Engineer: The target is protein SLM4 from Cyberlindnera fabianii: MVMLVARNFDDLLRQGLTPVPTTSKIVHALTITQPSGTPLSTVTQANDTHSLTKVKMYALVAVRQGISEEVSRLEIEDKDVYCCLVPGTQLGVVAVCEKGYPQGIIIKRMRNLRENLTELKKFEIDEEYGDGY

The starting nanobody, numbered sequentially, is: QVQLQESGGGLVQAGGSLRLSCAASERLSSILSVGWFRQAPGREREFLAQIKTRNGRTYYAESVKDRTTISRDNAKNTVYLEMNNLNADDTGIYFCAALVRRAGSSNYLIVYWGQGTQVTVSS

The two are predicted to dock like this:
């Protein structure tokens, strides 16, 4: 059960990593998080040097600033990090992008992903939410 | 641009306590939050604690929440990290980071890092 739902997230998230013809810049990672910022599902580029620990750190910073349904952009180190809340849930979506990745493209992808995750919420994962995370 | 300076590091005995300071070049009221992170040798930076500077709300990593306190002093533009019952696994470089809203934008944020302060826990 949990494995099947996790696979569905991975397939959906990986679509957001698809290259676009207008730039050579990439999306390094996409993740779905708990309210604490802890990742539930993460996808990365195959040749990306980013570790899951670094993605976790970026997600923690993004989610803890108080995410909303509107997409927020965070400039962290040499990355642009985008985050938003999945409506009607406590789940966050975080995208870690190479600096200068086209903002309009990633915002549109984030909004599409948010909408698709809202539809998948009908098969809600029974996750325990921890305080302080 | 916000500059951060950590202080209070050094050698500490196991079982002891530390108190680190993060002095900001801007008033804390212009900063959304300040967080503390650490980096052990050969490992990546990990989150410890965060304080929302306007309302004082705090968040802690589960691994340290029972022995860690983050606090602020608005008059000194300083955020503090206190940690008790230290052990060898607490050795590392401790960094503070400030989350600031970019002027003229509600949805564009910038993270500024301090230089870090070394903490070494001896037995």
């Amino acid at each position: 059960m949990v494995m099947l739902v996790a696979r569905n997230f991975d397939d959906l998230l990986r679509q957001g990593l698809t290259p676009v013809p207008t730039t050579s810049k990439i999306v390094h990672a996409l993740t779905i998080t708990q309210p604490s910022g802890t990742p539930l599902s993460t996808v990365t580029q195959a040749n990306d040097t980013h570790s899951l620990t670094k993605v976790k750190m970026y997600a923690l910073v993004a989610v803890r600033q108080g995410i909303s349904e509107e997409v927020s952009r965070l400039e962290i180190e040499d990355k642009d990090v985008y985050c938003c809340l999945v409506p009607g849930t406590q789940l966050g979506v975080v995208a870690v992008c190479e600096k200068g990745y086209p903002q309009g493209i990633i915002i549109k992808r984030m909004r599409n992903l948010r909408e698709n995750l809202t539809e998948l919420k009908k098969f809600e994962i029974d996750e325990e939410y921890g305080d302080g995370y | 641009q916000v500059q951060l300076q950590e202080s209070g590091g050094g050698l500490v005995q196991a079982g002891g306590s530390l108190r680190l300071s993060c002095a900001a070049s801007e008033r804390l009221s212009s900063i959304l939050s300040v967080g503390w992170f650490r980096q052990a040798p050969g490992r990546e930076r990990e989150f410890l604690a965060q304080i929302k500077t306007r309302n004082g709300r705090t968040y802690y990593a589960e691994s340290v929440k029972d022995r860690t306190t983050i606090s602020r002093d608005n008059a000194k533009n300083t955020v503090y990290l206190e940690m008790n019952n230290l052990n060898a696994d607490d050795t590392g470089i401790y960094f503070c980071a400030a989350l600031v809203r970019r002027a003229g934008s509600s949805n564009y944020l910038i993270v500024y890092w301090g230089q870090g302060t070394q903490v070494t826990v001896s037995s």

Analyst: All structures and outcomes here are computed, not measured.

Engineer: Our first mutant of this starting template combines K52→R, Y108→H, I110→V and V111→R. In CDR2, K52 hydrogen-bonds to the backbone of target R64 and Q65. In CDR3, Y108 contacts target R73 and E75, I110 touches E75, and V111 lies against I76.

Analyst: It ranks far worse, with no reliable pose. A long, charged arginine may suit valine's nonpolar site poorly, but four replacements share the blame.

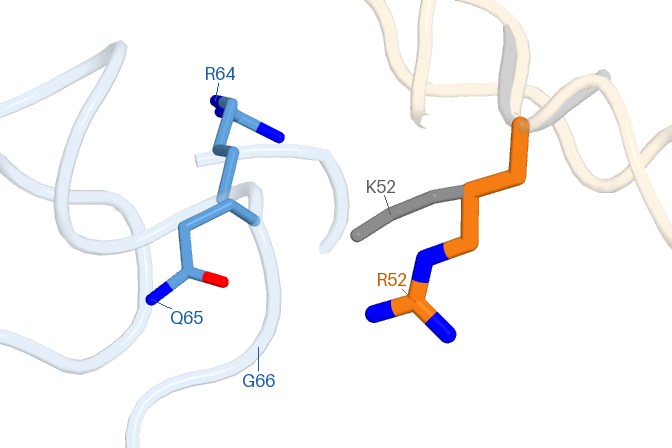
K52→R overlaid on the template's pose near target R64 and Q65, with the old side chain gray, the new one orange and target residues blue. Each close-up shows one of several predicted models, with close polar atoms joined by dashes; the text goes by what most predictions agree on, which may be fewer bonds.

Engineer: What about Y59→N with N107→L? Y59 in CDR2 rests on target R64, while N107 in CDR3 hydrogen-bonds to target E70 and the backbone of R73.

Analyst: Predicted affinity is far lower, and the placement is uncertain. Leucine cannot make asparagine's side-chain hydrogen bond, though neither replacement is isolated.

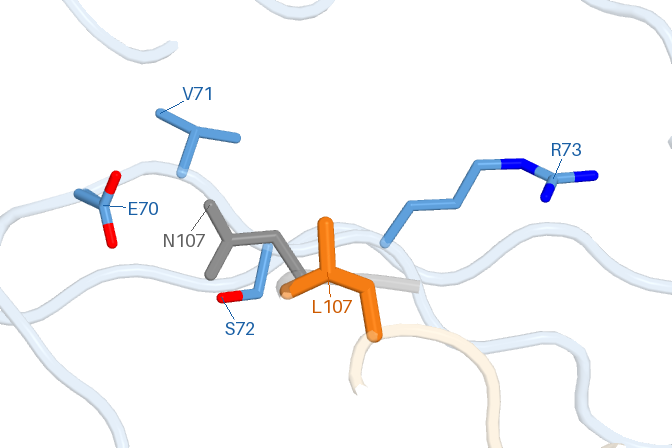
N107→L beside target E70, S72 and R73.

Engineer: And Y59→W alone, at that contact with target R64?

Analyst: It ranks about the same, so the template stays. Tryptophan keeps the contact and reaches target L60, apparently to little benefit.

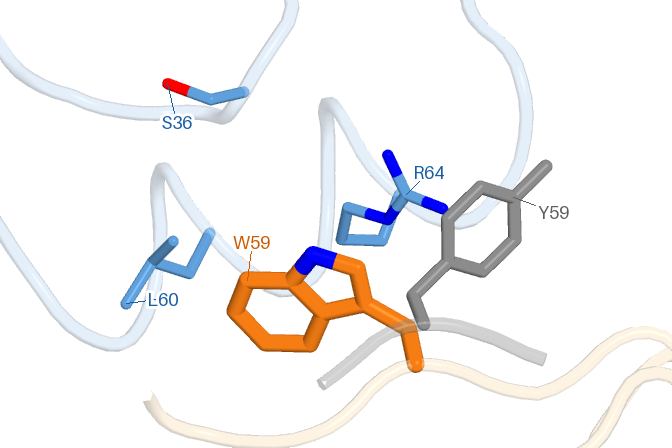
Y59→W with target L60 and R64.

Engineer: Take Y59→L, Y108→W, L109→K and V111→T. Besides the contacts of the other three, this involves L109, which touches target Q65 and L74 and pairs its backbone with R73 and E75.

Analyst: The mutant is far inferior by the score and has no convincing pose. Polar groups at 109 and 111 might disturb packing along that target strand, but the cause is unresolved.

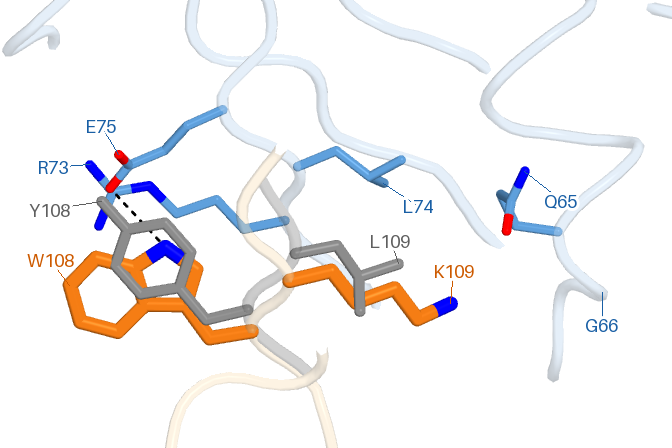
L109→K and Y108→W near target Q65, R73, L74 and E75.

Engineer: Does Y59→A matter, removing the ring that lies on target R64?

Analyst: Predicted affinity is essentially unchanged, and the template stands. Alanine still touches R64, so the ring seems dispensable.

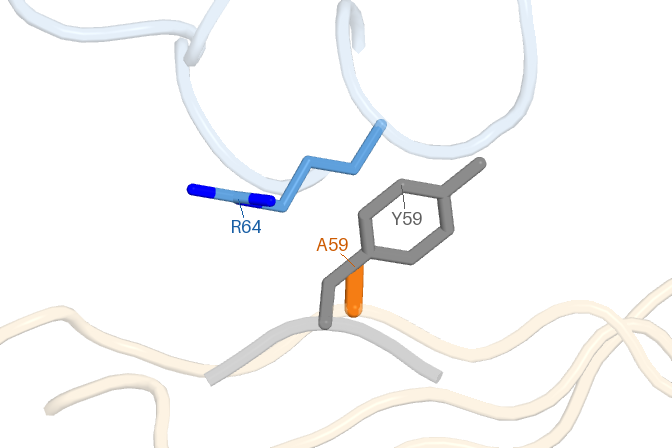
Y59→A next to target R64.

Engineer: How about L99→Y and V111→Y? In CDR3, L99 meets target Q65, and V111 meets target I76.

Analyst: This is expected to be a far weaker binder, with no dependable pose. Either ring could crowd a space that held a smaller aliphatic side chain.

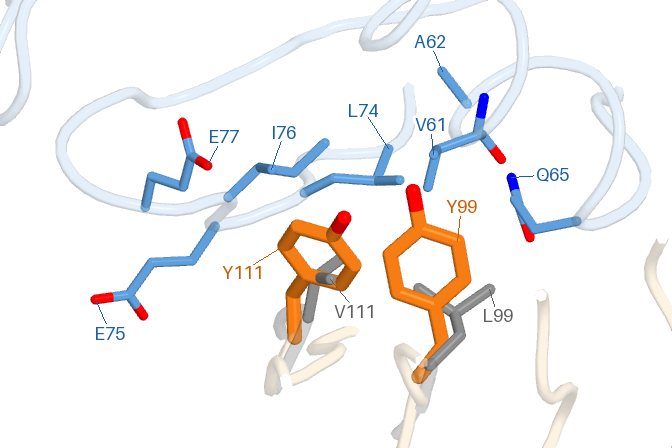
V111→Y and L99→Y overlaid on the template's pose near target V61, Q65 and I76.

Engineer: And V111→N by itself? The valine touches target I76 and shares a backbone hydrogen bond with E75.

Analyst: That alone ranks far worse and leaves the pose uncertain. Asparagine is similar in size but polar, so the site probably needs a hydrophobic side chain. Replacing V111 could also account for the earlier losses involving it.

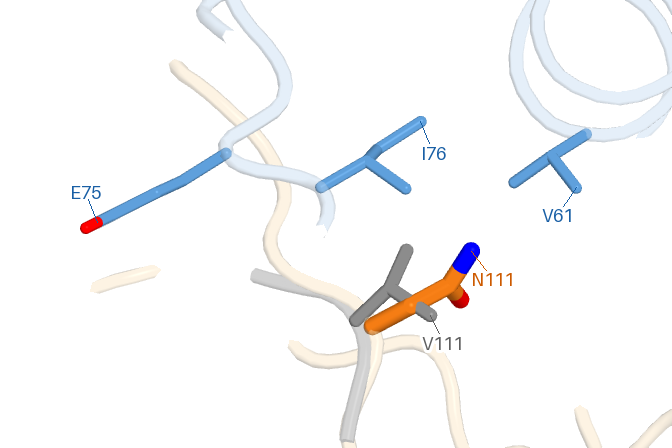
V111→N overlaid on the template's pose beside target V61, E75 and I76.

Engineer: What does Y108→H do alone? The tyrosine lies against target R73 and E75 and hydrogen-bonds to E75.

Analyst: Predicted affinity is far higher, and this becomes the template. Histidine keeps those same contacts, while binder V111 gains target L74 and binder R45 loses target M57. The smaller polar ring may fit better between the charged side chains, although the contacts hardly explain so large a gain. The first mutant evidently masked a useful replacement.

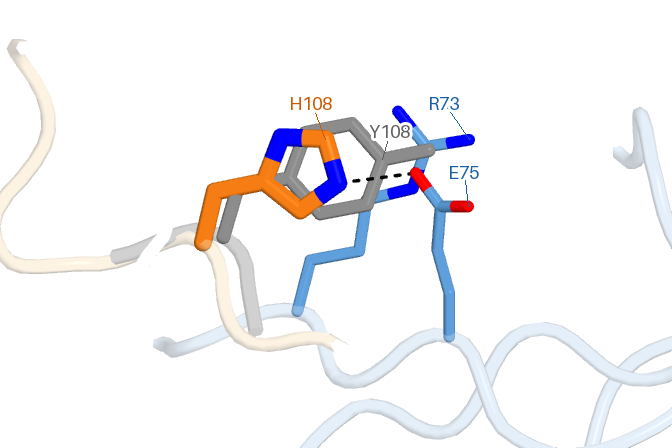
Y108→H with target R73 and E75.

Engineer: Now consider K52→F, S105→P, S106→I and N107→P. K52 touches target Q65 and bonds to the R64 backbone, and N107 bonds to target E70 and R73. Neither CDR3 serine makes a steady contact.

Analyst: It ranks better, and all four carry forward. F52 lies against target R64 and Q65, P105 grazes Q103, and I106 settles onto target S72, Y82 and I107. P107 rests on target E70 and S72, keeping the backbone bond to R73. The new hydrophobic contact and a loop stiffened by prolines may outweigh the lost hydrogen bonds, but credit belongs to the group.

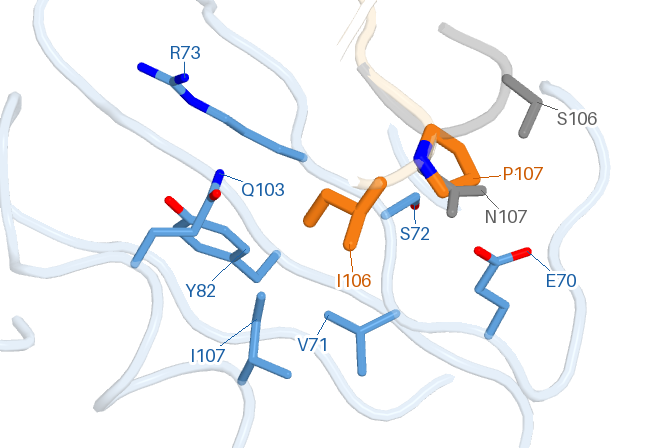
N107→P and S106→I near target E70, S72, Y82 and I107.

Engineer: What of Y59→R with L99→I? Y59 still rests on target R64, and L99 now only brushes target Q65 and L74.

Analyst: The pair is superior by the score and enters the template. I99 sits against target Q65, and binder S33 gains a hydrogen bond to it. R59 contacts target R64 despite their like charges, so I suspect the gain comes from better fit around Q65, though nothing separates the two replacements.

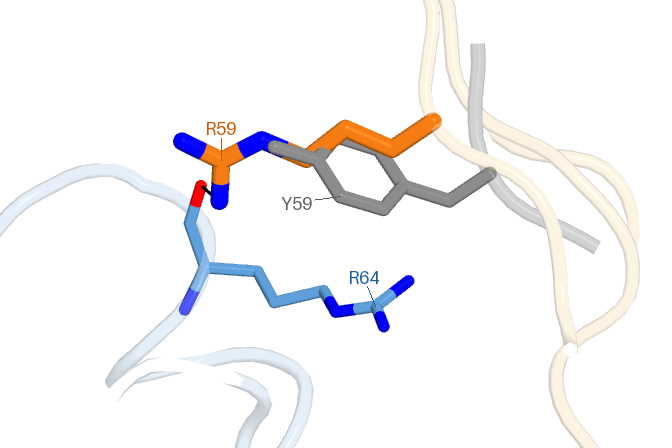
Y59→R beside target R64.

Engineer: Then S33→L and R102→Y? S33 in CDR1 makes that bond to target Q65, while R102 in CDR3 has no lasting contact.

Analyst: Predicted affinity is much lower, without a trustworthy pose. Leucine removes the hydroxyl and adds bulk near Q65, a plausible cause, but an effect of R102→Y on the loop remains possible.

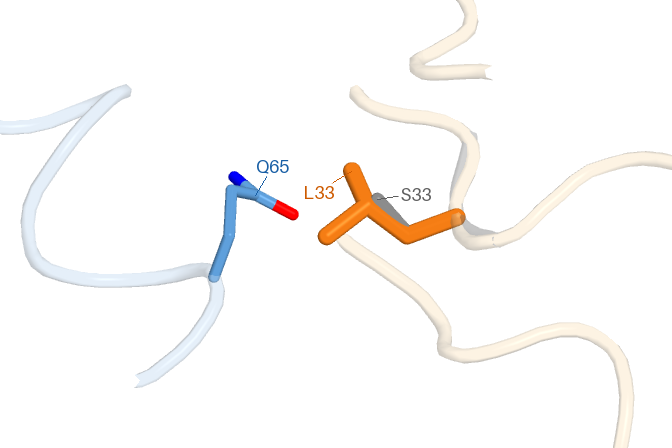
S33→L overlaid on the template's pose at target Q65.

Engineer: Suppose we combine R59→Y, G104→R, I110→V and V111→L. R59 touches target R64, I110 touches E75, V111 touches L74 and I76, and G104 has no steady partner.

Analyst: It ranks worse. Y59 and V110 keep those contacts, and R104 finds none. L111 holds target I76 but loses L74, while binder I106 loses target S72 and Y82. CDR3 may sit less snugly, though leucine at 111 at least permits a pose.

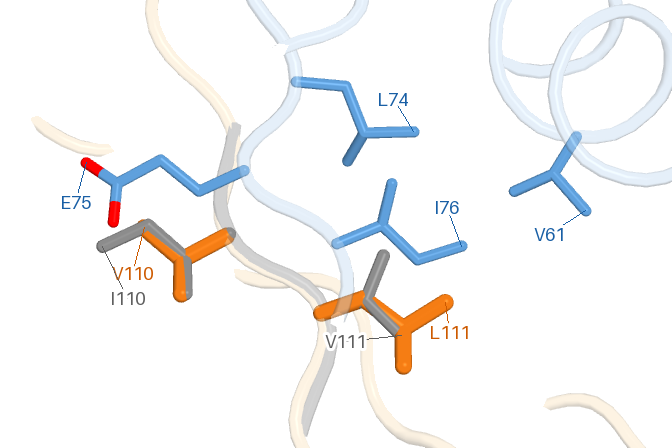
V111→L and I110→V near target L74, E75 and I76.

Engineer: What happens with Q50→N? This CDR2 glutamine hydrogen-bonds to target Q65.

Analyst: The ranking hardly moves, so Q50 stays. The shorter asparagine only skims Q65, suggesting that this bond contributes little.

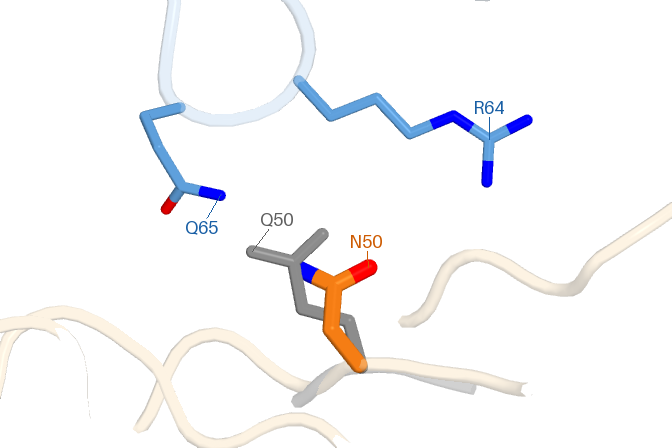
Q50→N near target R64 and Q65.

Engineer: And P107→W with H108→E? P107 lies on target E70 and S72, and H108 touches R73 and bonds to E75.

Analyst: We expect a weaker binder. E108 forms a salt bridge with target R73 and a hydrogen bond with Q103, but gives up E75. W107 loses target E70, and binder I106 loses target Y82. The salt bridge apparently cannot offset those losses.

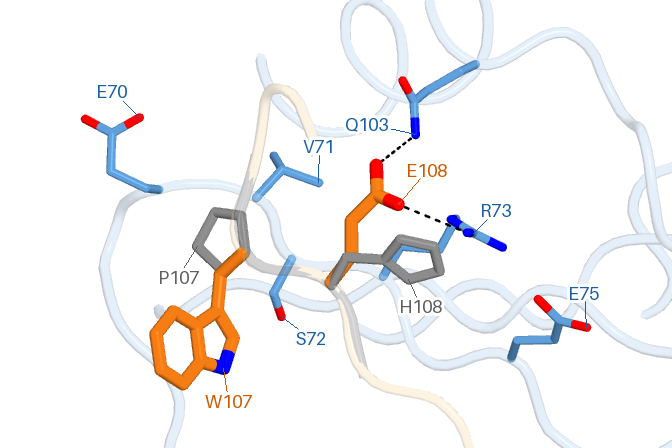
P107→W and H108→E among target E70, R73, E75 and Q103.

Engineer: Consider R59→G, P105→I, I106→P and L109→D. R59 contacts target R64, P105 skims Q103, I106 covers S72, Y82 and I107, and L109 meets Q65 and L74.

Analyst: They come out about level by the score, leaving the template in place. G59 and I105 make only glancing contacts, and P106 lies on target Q103 and I107. D109 keeps target L74 and the backbone pairing with R73 and E75. That pairing may matter more than leucine itself, although gains and losses could be cancelling.

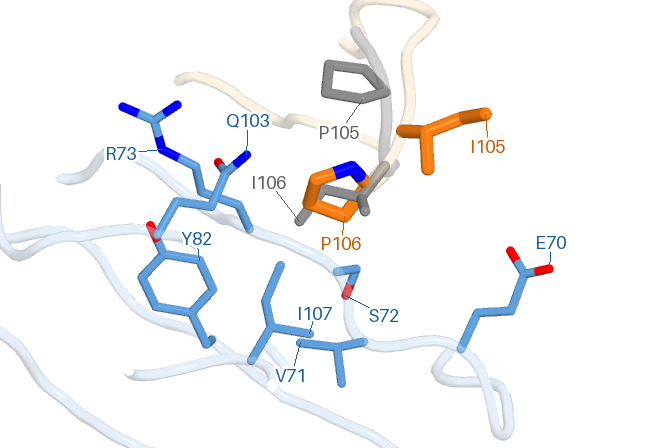
I106→P and P105→I near target Y82, Q103 and I107.

Engineer: What about I99→S alone, where isoleucine sits against target Q65?

Analyst: Predicted affinity is lower. Serine keeps that contact and adds a hydrogen bond, but the framework contacts shift, with binder F37 losing target M57. Nonpolar bulk seems more useful here than the extra bond.

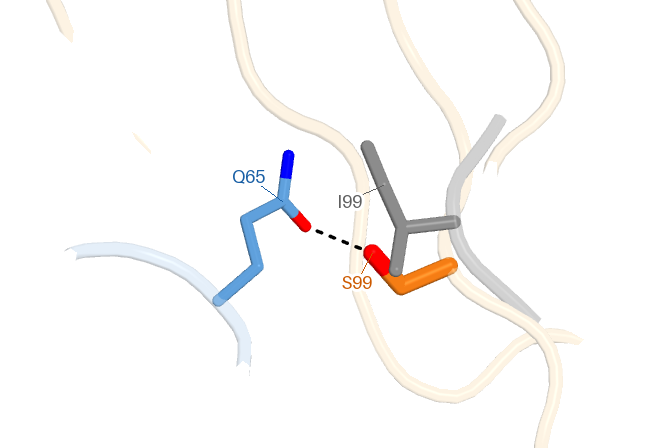
I99→S at target Q65.

Engineer: How do I99→T, H108→Y, L109→F and I110→K fare? I99 touches target Q65, H108 touches R73 and E75, L109 touches Q65 and L74, and I110 touches E75.

Analyst: Together they are inferior by the score. T99 keeps target Q65, F109 loses it, and K110 adds a salt bridge to E75. Y108 still bonds to E75 but no longer packs against it. Undoing the helpful histidine and making 99 polar are likely costs, given the single replacements.

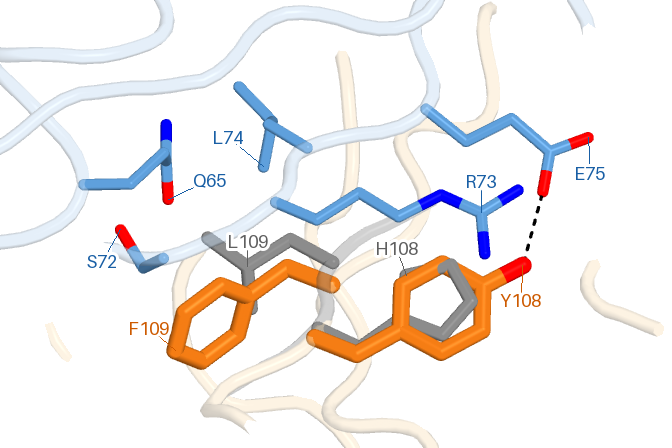
L109→F and H108→Y near target Q65, R73, L74 and E75.

Engineer: And S33→R with L109→Y? S33 bonds to target Q65, and L109 lies against Q65 and L74.

Analyst: This ranks worse. Y109 keeps leucine's contacts, and R33 touches target R64 and Q65 and bonds to the V61 backbone. However, binder Q50 and I99 both lose Q65, so the larger side chains may be crowding their neighbors.

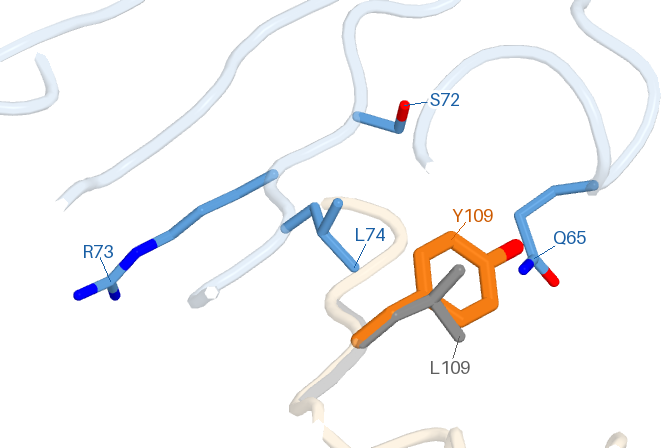
L109→Y with target Q65, R73 and L74.

Engineer: Which design is best overall, and what does this target want?

Analyst: The best carries K52→F, Y59→R, L99→I, S105→P, S106→I, N107→P and Y108→H. It ranks far better than the start and has a confidently predicted interface.

Its sequence is: QVQLQESGGGLVQAGGSLRLSCAASERLSSILSVGWFRQAPGREREFLAQIFTRNGRTRYAESVKDRTTISRDNAKNTVYLEMNNLNADDTGIYFCAAIVRRAGPIPHLIVYWGQGTQVTVSS

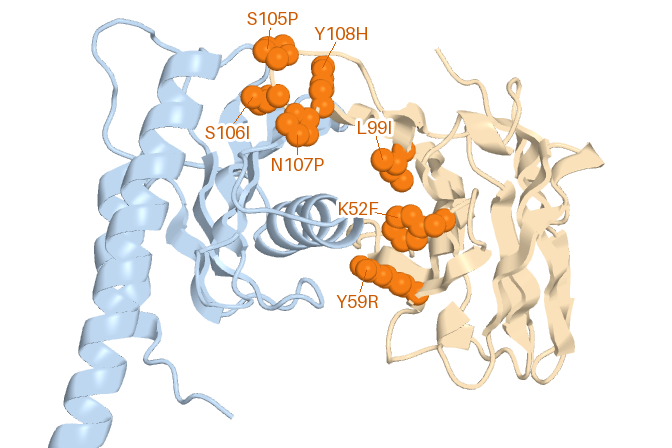
The whole final complex, with the target pale blue, the binder pale orange and side chains that differ from the start as orange spheres.

Analyst: The predictions favor a CDR3 whose backbone, at 107, 109 and 111, pairs with the target strand at R73 and E75. Histidine at 108, against those two residues, gives the clearest gain, and 111 wants a compact hydrophobic side chain, valine, against target L74 and I76. Isoleucine at 106, flanked by prolines, covers target Y82 and I107, though it is favored only as part of a group.

On the target's helix, binder F37 and F47 cover M57, L60 and V61, while a small S33, an aliphatic I99 and F52 surround Q65. Position 59 tolerates a wide range of sizes. The predictions argue against polar residues at 99 and 111 and, less firmly, against added bulk at 33, 109 or 111. They also discourage trading close packing for an extra hydrogen bond or salt bridge.